User: What chemical problem does this site on holo-ACP synthase, from an unclassified Spiroplasma, pose for an antibody Fv?

Target: MNITNSKKMAVGVDIVENKRVKLRDRFIKRILSNNELNIFLMLLTKKRKIEFLAGRWACKEAIYKVVSKNFEFANIDIGYDENGTPIVQTKGLEAISVSISHEKKYTIAIAIL

Starting design: VH: QVQLVQSGAEVKKPGSSVKVSCKASGGKVRLLLISWVRQAPGQGLEWMGWIVRMFGAENYAQKFQGRVIITADESSNTAYMELNSLKSEDTAVYYCAKTPSFYQTSDSSDYRFVFDIWGQGTMVTVSS VL: DIVLTQTPLSLPVSLGDQASISCRSSQSLSFGGFSNQLHWYLQKPGQSPKLLIYKVSDRFSGVPDRFSGSGSGTDFTLKISRVEAEDLGVYFCSQPTIQPTITFGAGTKLELK

Folding the sequences together gives this model.
């Protein structure tokens, strides 16, 4: 019993170069859930739109590395808790913890299960 | 449940400014999208702008750009709408309204900018 | 801006009548492959507007099933199967844009003959 309580955590990491992010409708629809699209539309500058989309892209790539099943990125919903911290809201994936960090040229995300 | 309570009626002279408050309870104003909508006597609804403090984002209807300032204060949990250079045509009831919260939602819905809770309205009268 | 045109502007009824209110958009509301975002509000005399129907056809909590919404693209309809006294007032349609600005129809006043 106690050996199974030392469960090894699954970790995924991904990095996205911000300039690779395209603000085209087809790409946006591939990456963002409907809730995330609502947030994206509130971001009024191109720079902030690119950063958000890069963050969600990197985050969903990181999630893909910690789960053993295929999914479409648009079906994963990353929202916020009451402190403004990103959380996975997709049913069945709520146990995944995520973090996203931005630099000038790059965006990195981590997912832990 | 979130409630929005607005400041009281005001009478103003042309050329002056008005600042209407909208105090939130049952939710944090930082996490809400708050819109301002006005209604002149016997007329329809006219959207003025919105704010989301959490994202540092705001947007204004073109008609009001340069005359309206929408803000939110986290310490008092209150949103404000300030309308400058008042004219008699600005006589109206001013409403604040919120969209459903996107924080801690259990449902990933595709509805956008629906106003589910409205304040009681604030009558602003502009007369000489 | 997207213009919403409501017809009729005044709709006199007797209690128990069926009522039908039209909202026409100057542009399709299904552009970009996103869901139609057309909402209906009721403003009773002396009150703030209240949400009635969102996303064309979804009734808000507590709204009776005698209210129904339909439509797509540019043409939308609100129907009341049997008008009651509490249904009297002004009905507004509303929509966001992709760059979220909101517009309202001019209103349809539902009133007794």
């Amino acid at each position: 019993m106690n050996i199974t309580n030392s469960k090894k955590m699954a970790v995924g990491v991904d990095i996205v170069e911000n300039k690779r992010v395209k603000l085209r409708d087809r790409f946006i629809k591939r990456i963002l859930s409907n809730n995330e699209l609502n947030i994206f539309l509130m971001l009024l500058t191109k720079k902030r739109k690119i950063e958000f989309l890069a963050g969600r892209w990197a985050c969903k790539e990181a999630i893909y590395k910690v789960v053993s099943k295929n999914f479409e990125f648009a079906n994963i919903d990353i929202g916020y808790d009451e402190n403004g911290t990103p959380i996975v809201q997709t049913k069945g994936l709520e146990a995944i913890s995520v973090s996203i960090s931005h630099e000038k040229k790059y965006t990195i995300a981590i997912a832990i299960l | 449940q979130v409630q929005l309570v607005q400041s009281g009626a005001e009478v103003k002279k042309p050329g002056s400014s008005v600042k209407v408050s909208c105090k939130a309870s049952g939710g944090k104003v930082r996490l809400l999208l708050i819109s301002w909508v006005r209604q002149a006597p016997g007329q329809g609804l006219e959207w003025m702008g919105w704010i989301v403090r959490m994202f540092g984002a705001e947007n204004y209807a073109q008609k009001f750009q340069g005359r309206v300032i929408i803000t939110a204060d986290e310490s008092s949990n209150t949103a404000y709408m300030e309308l400058n250079s008042l004219k008699s045509e600005d006589t109206a009831v001013y409403y604040c309204a919120k969209t459903p919260s996107f924080y801690q939602t259990s449902d990933s819905s595709d509805y956008r900018f629906v106003f589910d809770i409205w304040g009681q309205g604030t009558m602003v009268t502009v007369s000489s | 801006d997207i213009v919403l045109t409501q017809t009729p502007l005044s709709l006199p009824v007797s209690l128990g009548d069926q009522a039908s209110i039209s909202c026409r958009s100057s542009q399709s509301l299904s552009f970009g492959g996103f869901s139609n975002q057309l909402h209906w509000y009721l403003q009773k005399p002396g009150q703030s507007p209240k949400l009635l129907i969102y996303k064309v056809s979804d009734r808000f909590s507590g709204v009776p099933d005698r209210f129904s919404g339909s439509g797509s693209g540019t043409d939308f309809t609100l129907k009341i199967s049997r008008v009651e006294a509490e249904d009297l007032g002004v009905y507004f349609c509303s929509q966001p844009t992709i760059q979220p600005t909101i517009t309202f129809g001019a209103g349809t006043k539902l009133e007794l003959k």

Model: The site mixes grease with charge. The target's L37, I39, L41, M42, L43, L44 and Y80 offer nonpolar surface, bordered by acidic D81 and E82, basic K29 and R48, and several asparagines. A binder must cover the first group while giving the polar border partners to replace water. Numbering is sequential along each chain. Every structure and outcome here reflects a model's prediction of the interface rather than a laboratory measurement.

User: What do heavy-chain F102L and Q104Y do?

Model: Predicted affinity falls. In the parent, the best design so far, F102 rests on the target's M42, and Q104 makes a backbone-to-backbone hydrogen bond with the target's Y80. The variant has no reliable pose, so its contacts are unknown. Losing the ring may cost nonpolar contact, but either mutation could be responsible.

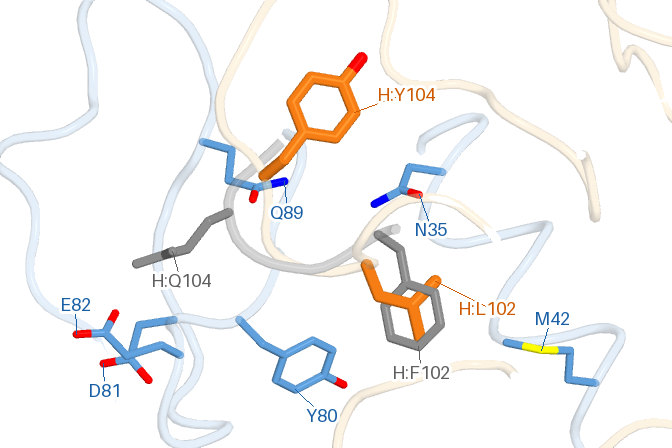
Heavy-chain F102L and Q104Y near target M42, Y80 and E82, with old side chains gray, new ones orange and target residues blue. Each close-up shows one of several predicted models, with close polar atoms joined by dashes; some don't hold up in repeat predictions, and the text doesn't count them.

User: What about heavy-chain L31P, Q104D and S108R with light-chain F34Y?

Model: Predicted affinity falls sharply, and the model cannot place the variant with confidence. Heavy-chain L31 normally lies against the target's E82, and light-chain F34 against its K29 and L37. Proline may distort CDR-H1, and aspartate at 104 could repel the target's acidic D81 and E82.

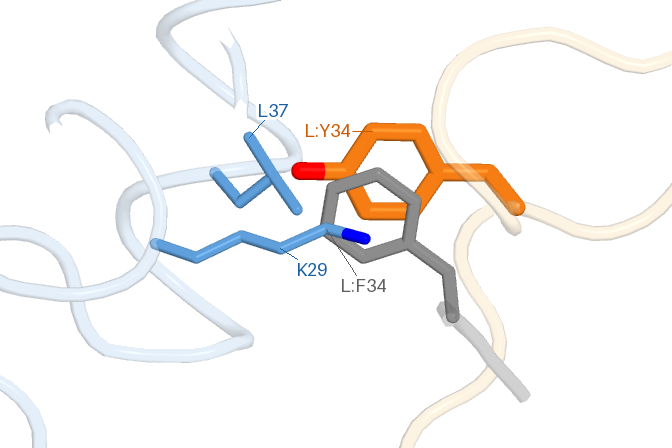
Light-chain F34Y with target K29 and L37.

User: And heavy-chain L31D, E58V, N59L and S108H?

Model: There is a steep fall in predicted affinity, with no trustworthy pose. In CDR-H2, the parent's N59 touches the target's L44 and E58 just brushes it, so nonpolar replacements seem chemically reasonable. Aspartate at 31 beside the target's E82 is a plausible liability, though it is not tested alone.

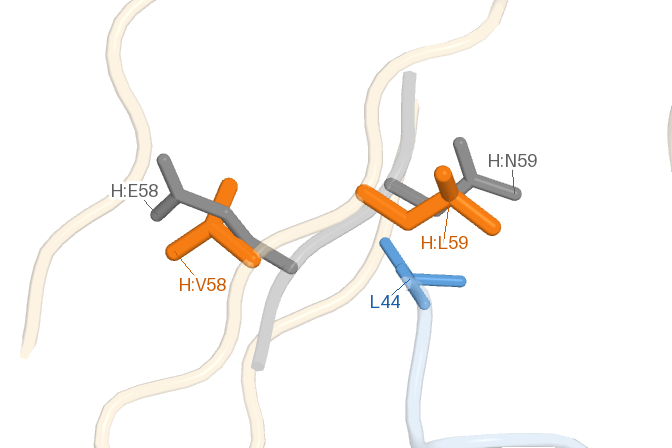
Heavy-chain N59L and E58V near target L44, with the variant laid onto the parent's pose.

User: How do heavy-chain L31K, G56P, E58D and Y111L fare?

Model: Predicted affinity falls, and the binding geometry is uncertain. Lysine could in principle pair with the target's E82, but the set also puts rigid proline at G56, near the target's R48. The parent's Y111 bonds to the target's N38 through backbone, which leucine retains, so that contact offers no obvious explanation.

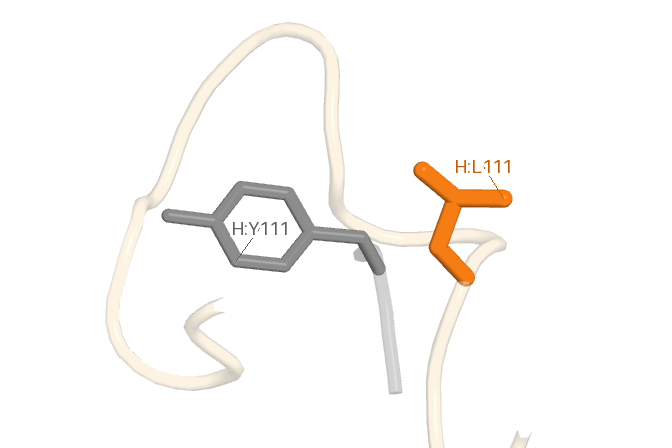
Heavy-chain Y111L, with no target residue close enough to be drawn.

User: What happens with heavy-chain L31R, E58Y, Y111I and F113L?

Model: This round brings a large fall in predicted affinity and no dependable pose. The parent's F113 leans on the target's M42, and trimming two CDR-H3 aromatics may loosen that loop. A positive charge at 31 does not rescue the set, despite the target's E82 nearby.

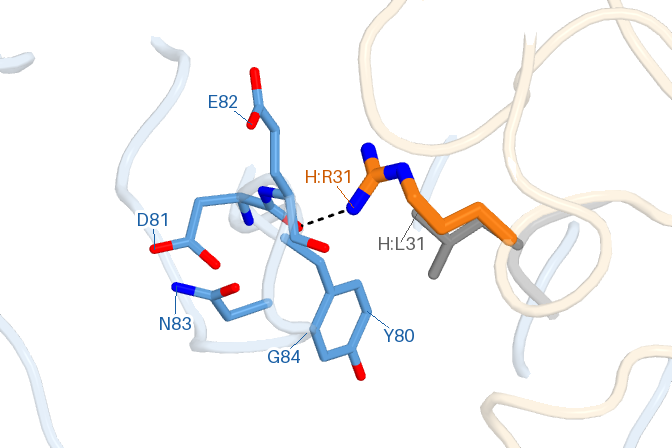
Heavy-chain L31R beside the target stretch from Y80 to G84.

User: What about heavy-chain Q104E and F113D?

Model: Predicted affinity falls a long way, and the pose is unresolved. Both add negative charge, one near the target's D81 and E82, the other where a ring covers its M42. Repulsion and the cost of burying a carboxylate are both plausible causes.

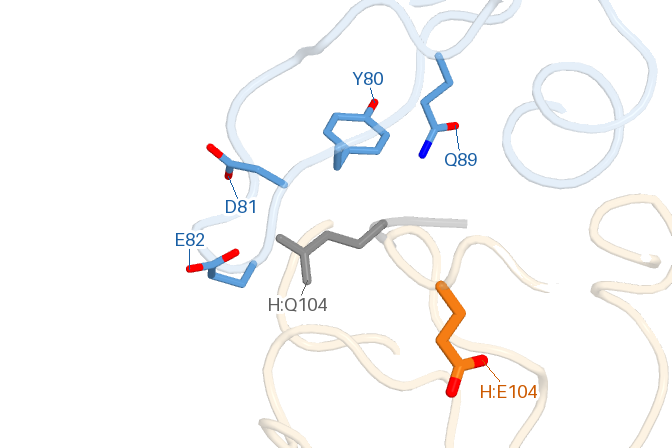
Heavy-chain Q104E with target Y80, D81, E82 and Q89.

User: And heavy-chain G56P, S106N and S108D?

Model: The fall in predicted affinity is large, with no credible pose. Neither serine has a steady target contact in the parent, and G56 only grazes the target's R48, so contacts explain little. Altered loop shape is one possibility. The starting design remains the parent.

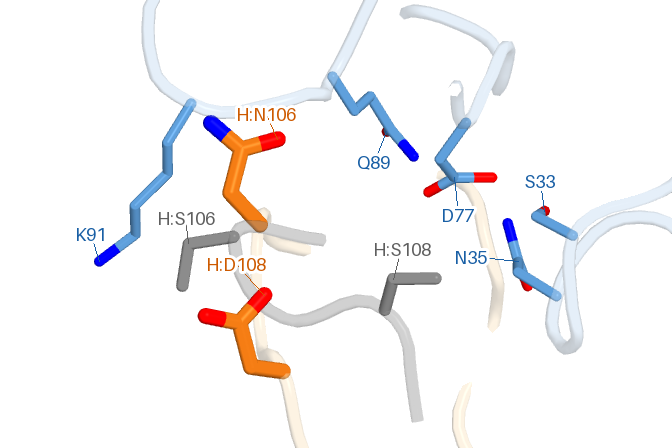
Heavy-chain S108D and S106N near target N35, D77 and Q89, with the variant laid onto the parent's pose.

User: What do heavy-chain V52I and light-chain G32L do?

Model: Predicted affinity rises, and both mutations carry forward. Light-chain G32 hardly reaches the target's K29, whereas leucine nestles against its D25, K29 and L37, taking over the K29 contact from light-chain F34. Heavy-chain 52 only skims the target's M42 before and after. Elsewhere, heavy-chain Y103 reaches the target's Y80 and R112 hydrogen-bonds to its N38. The added leucine surface is the likelier contributor, though the two mutations are not separated.

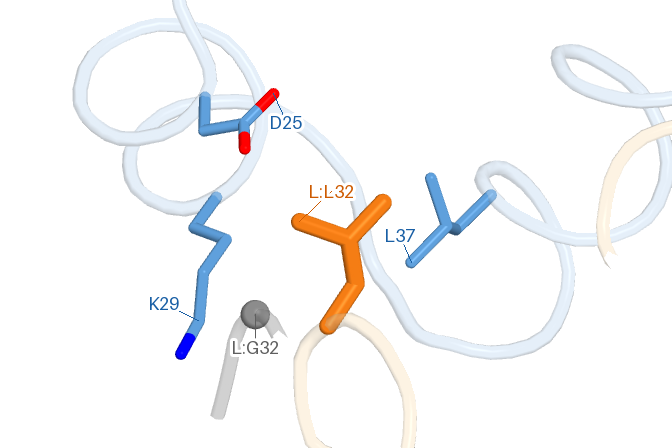
Light-chain G32L with target D25, K29 and L37.

User: How about heavy-chain M54F, G56Q, Q104R and F115L?

Model: They give a rise in predicted affinity and form the new parent. Q104 has only a faint hold on the target's Y80 and Q89 in the preceding model. Arginine makes backbone hydrogen bonds to both, lies along the target's D81, E82 and I87, and forms a salt bridge with E82. A long, positive side chain seems well matched to this acidic edge.

Heavy-chain F54 keeps methionine's contacts with the target's Y80 and G84, Q56 adds packing on the target's R48, and position 115 stays off the interface. Heavy-chain F102 and R112 lose some contacts, and the net gain belongs to all four mutations together.

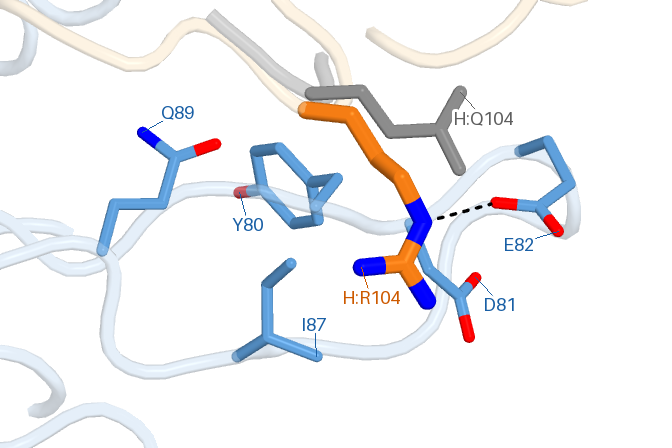
Heavy-chain Q104R with target Y80, D81, E82, I87 and Q89.

User: What follows from heavy-chain N59M and R112Y with light-chain D58N?

Model: Up goes predicted affinity, and all three join the parent. Heavy-chain M59 meets the target's L44 as asparagine does, but with a nonpolar side chain. Heavy-chain 112 trades contact with the target's N38 for a ring against its L41. Both probably suit those leucines better. Light-chain 58 has no steady contact either way, while light-chain L32 now also reaches the target's F40.

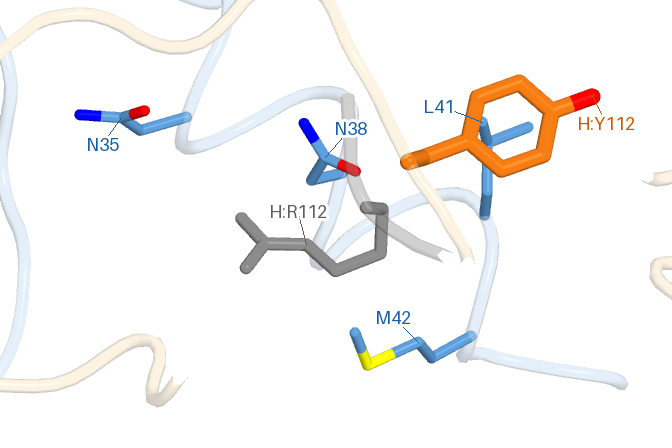
Heavy-chain R112Y with target N35, N38, L41 and M42.

User: What about heavy-chain L31Y and S108L?

Model: Predicted affinity falls, so the parent stays. Y31 keeps leucine's contacts with the target's E82 and N83 and adds hydrogen bonds to the backbone of N83 and G84. L108, replacing a marginal serine, gains the target's N34 and D77. However, heavy-chain R30 loses its bond to N83, and R104 no longer packs against D81 and E82. The new contacts may displace more valuable ones.

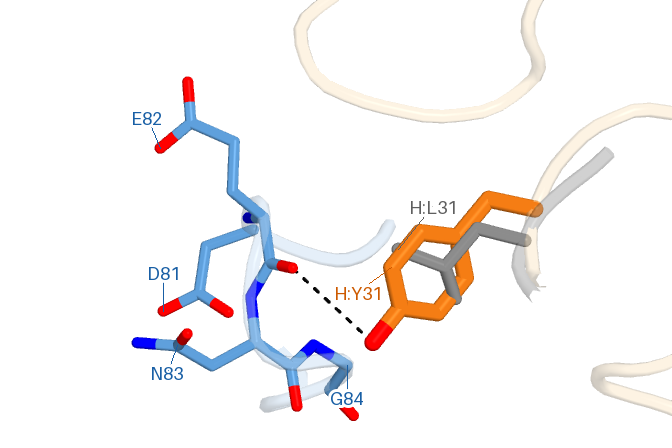
Heavy-chain L31Y with target D81, E82, N83 and G84.

User: And heavy-chain F55I, Q56E, E58L and S108G?

Model: The result is a fall in predicted affinity. F55 spans the target's I39, M42, L43 and Y80, while isoleucine keeps only M42 and L43, plus the backbone bond to R48. Positions 56, 58 and 108 are marginal in both models. Heavy-chain A57 also leaves the target's L44, and R104 loses its packing on D81 and E82, so the cost may be spread out. These mutations are dropped.

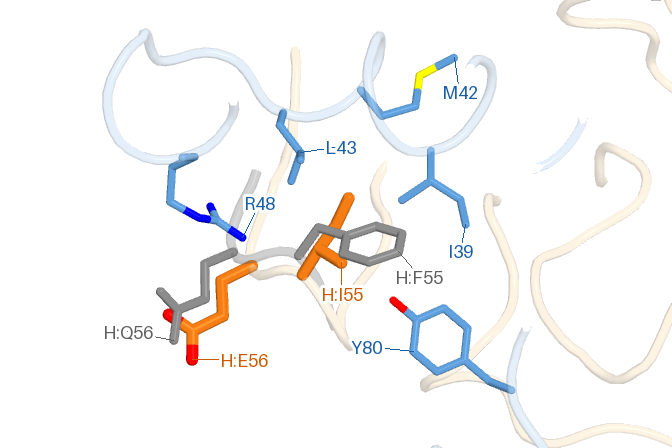
Heavy-chain F55I and Q56E with target I39, M42, L43, R48 and Y80.

User: What do heavy-chain A57S and D110Y with light-chain Q99G do?

Model: Predicted affinity holds about level, and the parent is kept. Heavy-chain S57 stays on the target's L44 and adds a hydrogen bond to its M42 backbone. Y110 settles on the target's N38, where aspartate only brushes N34, but heavy-chain D107 and S109 lose their backbone bonds to the target's N35. Light-chain 99 remains peripheral. Gains and losses may cancel.

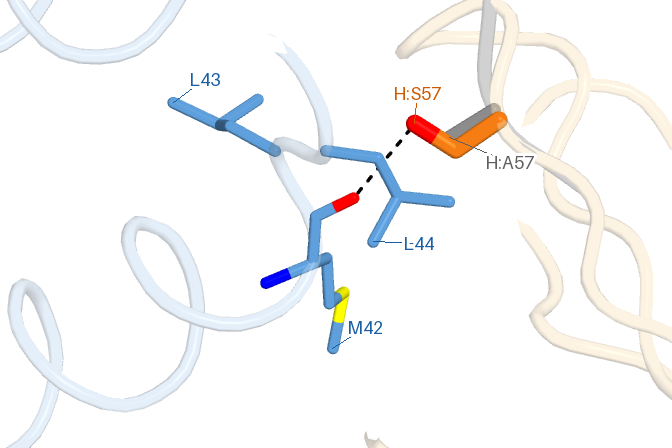
Heavy-chain A57S with target M42, L43 and L44.

User: How do heavy-chain L31P, F102M and Y103R fare?

Model: Predicted affinity falls heavily, and no convincing pose emerges. The parent's F102 covers the target's I39 and Y80, Y103 its Y80 and E82, and L31 its E82 and N83. Removing both rings while putting proline into CDR-H1 may undo this cluster. The parent stands.

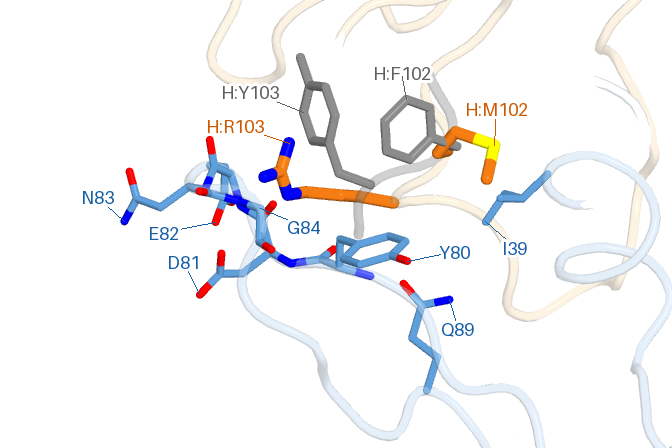
Heavy-chain Y103R and F102M near target I39, Y80 and E82, with the variant laid onto the parent's pose.

User: What about heavy-chain F55L, M59L and D107G with light-chain Q99L?

Model: Predicted affinity is essentially unchanged, so nothing carries forward. Heavy-chain L55 keeps the target's I39, L43 and R48 but gives up M42 and Y80. L59 still meets the target's L44, G107 retains the backbone bond to its N35, and light-chain 99 stays marginal. Light-chain P100 picks up the target's M42, and heavy-chain K28 and Q56 gain hydrogen bonds, perhaps compensating. A ring at 55 is apparently not indispensable.

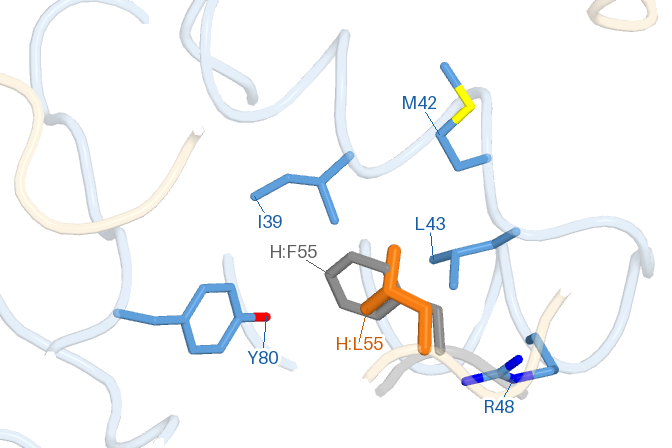
Heavy-chain F55L with target I39, M42, L43, R48 and Y80.

User: And heavy-chain V29I and A57S?

Model: They leave predicted affinity about where it is and are not kept. Position 29 has no steady target contact as either residue. S57 again stays on the target's L44 and bonds to its M42 backbone, a bond that may merely replace one to water.

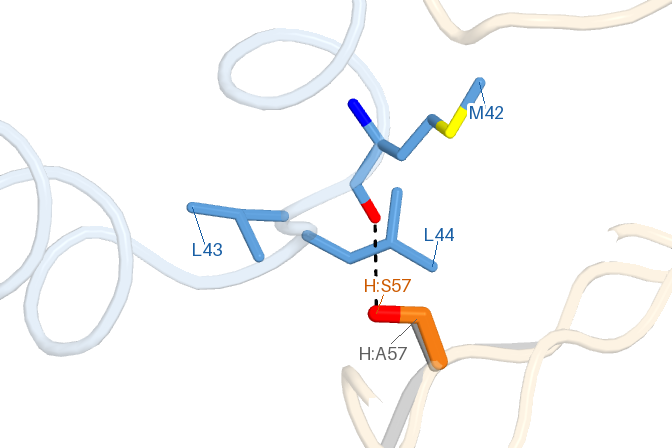
Heavy-chain A57S beside target M42, L43 and L44.

User: Which design is best overall?

Model: The parent from round 10, with a confidently modelled interface and predicted affinity far above the start. It carries heavy-chain V52I, M54F, G56Q, N59M, Q104R, R112Y and F115L, and light-chain G32L and D58N.

Final design: VH: QVQLVQSGAEVKKPGSSVKVSCKASGGKVRLLLISWVRQAPGQGLEWMGWIIRFFQAEMYAQKFQGRVIITADESSNTAYMELNSLKSEDTAVYYCAKTPSFYRTSDSSDYYFVLDIWGQGTMVTVSS VL: DIVLTQTPLSLPVSLGDQASISCRSSQSLSFLGFSNQLHWYLQKPGQSPKLLIYKVSNRFSGVPDRFSGSGSGTDFTLKISRVEAEDLGVYFCSQPTIQPTITFGAGTKLELK

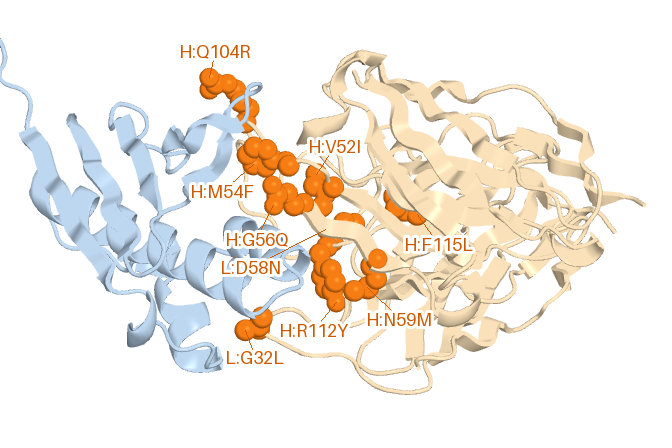
The whole final complex, with the target pale blue, the binder pale orange and side chains that differ from the start as orange spheres.

User: So what does this target want from a binder?

Model: The predictions favor broad nonpolar coverage with a positive charge at the acidic edge. Heavy-chain F54, F55, F102 and Y103 surround the target's Y80, with F55 also covering I39, M42 and L43. The target's L44 takes a nonpolar partner at heavy-chain 59, and its L41 takes rings from heavy-chain Y112 and light-chain F31 and F34. Light-chain L32 covers the target's helical face around I28, K29 and L37. Heavy-chain R104 pairs with the target's E82, while CDR-H3 backbone bonds secure its N35, N38, Y80 and Q89.

Since mutations come in groups, the cautions are inferences. The predictions disfavor acids at heavy-chain 104, proline at 31 or 56, and replacing the rings at 102 and 113. Every set that alters heavy-chain L31 fares worse, so leucine is the safer choice there, and extra hydrogen bonds appear to be a poor trade when they disturb the packing of R104.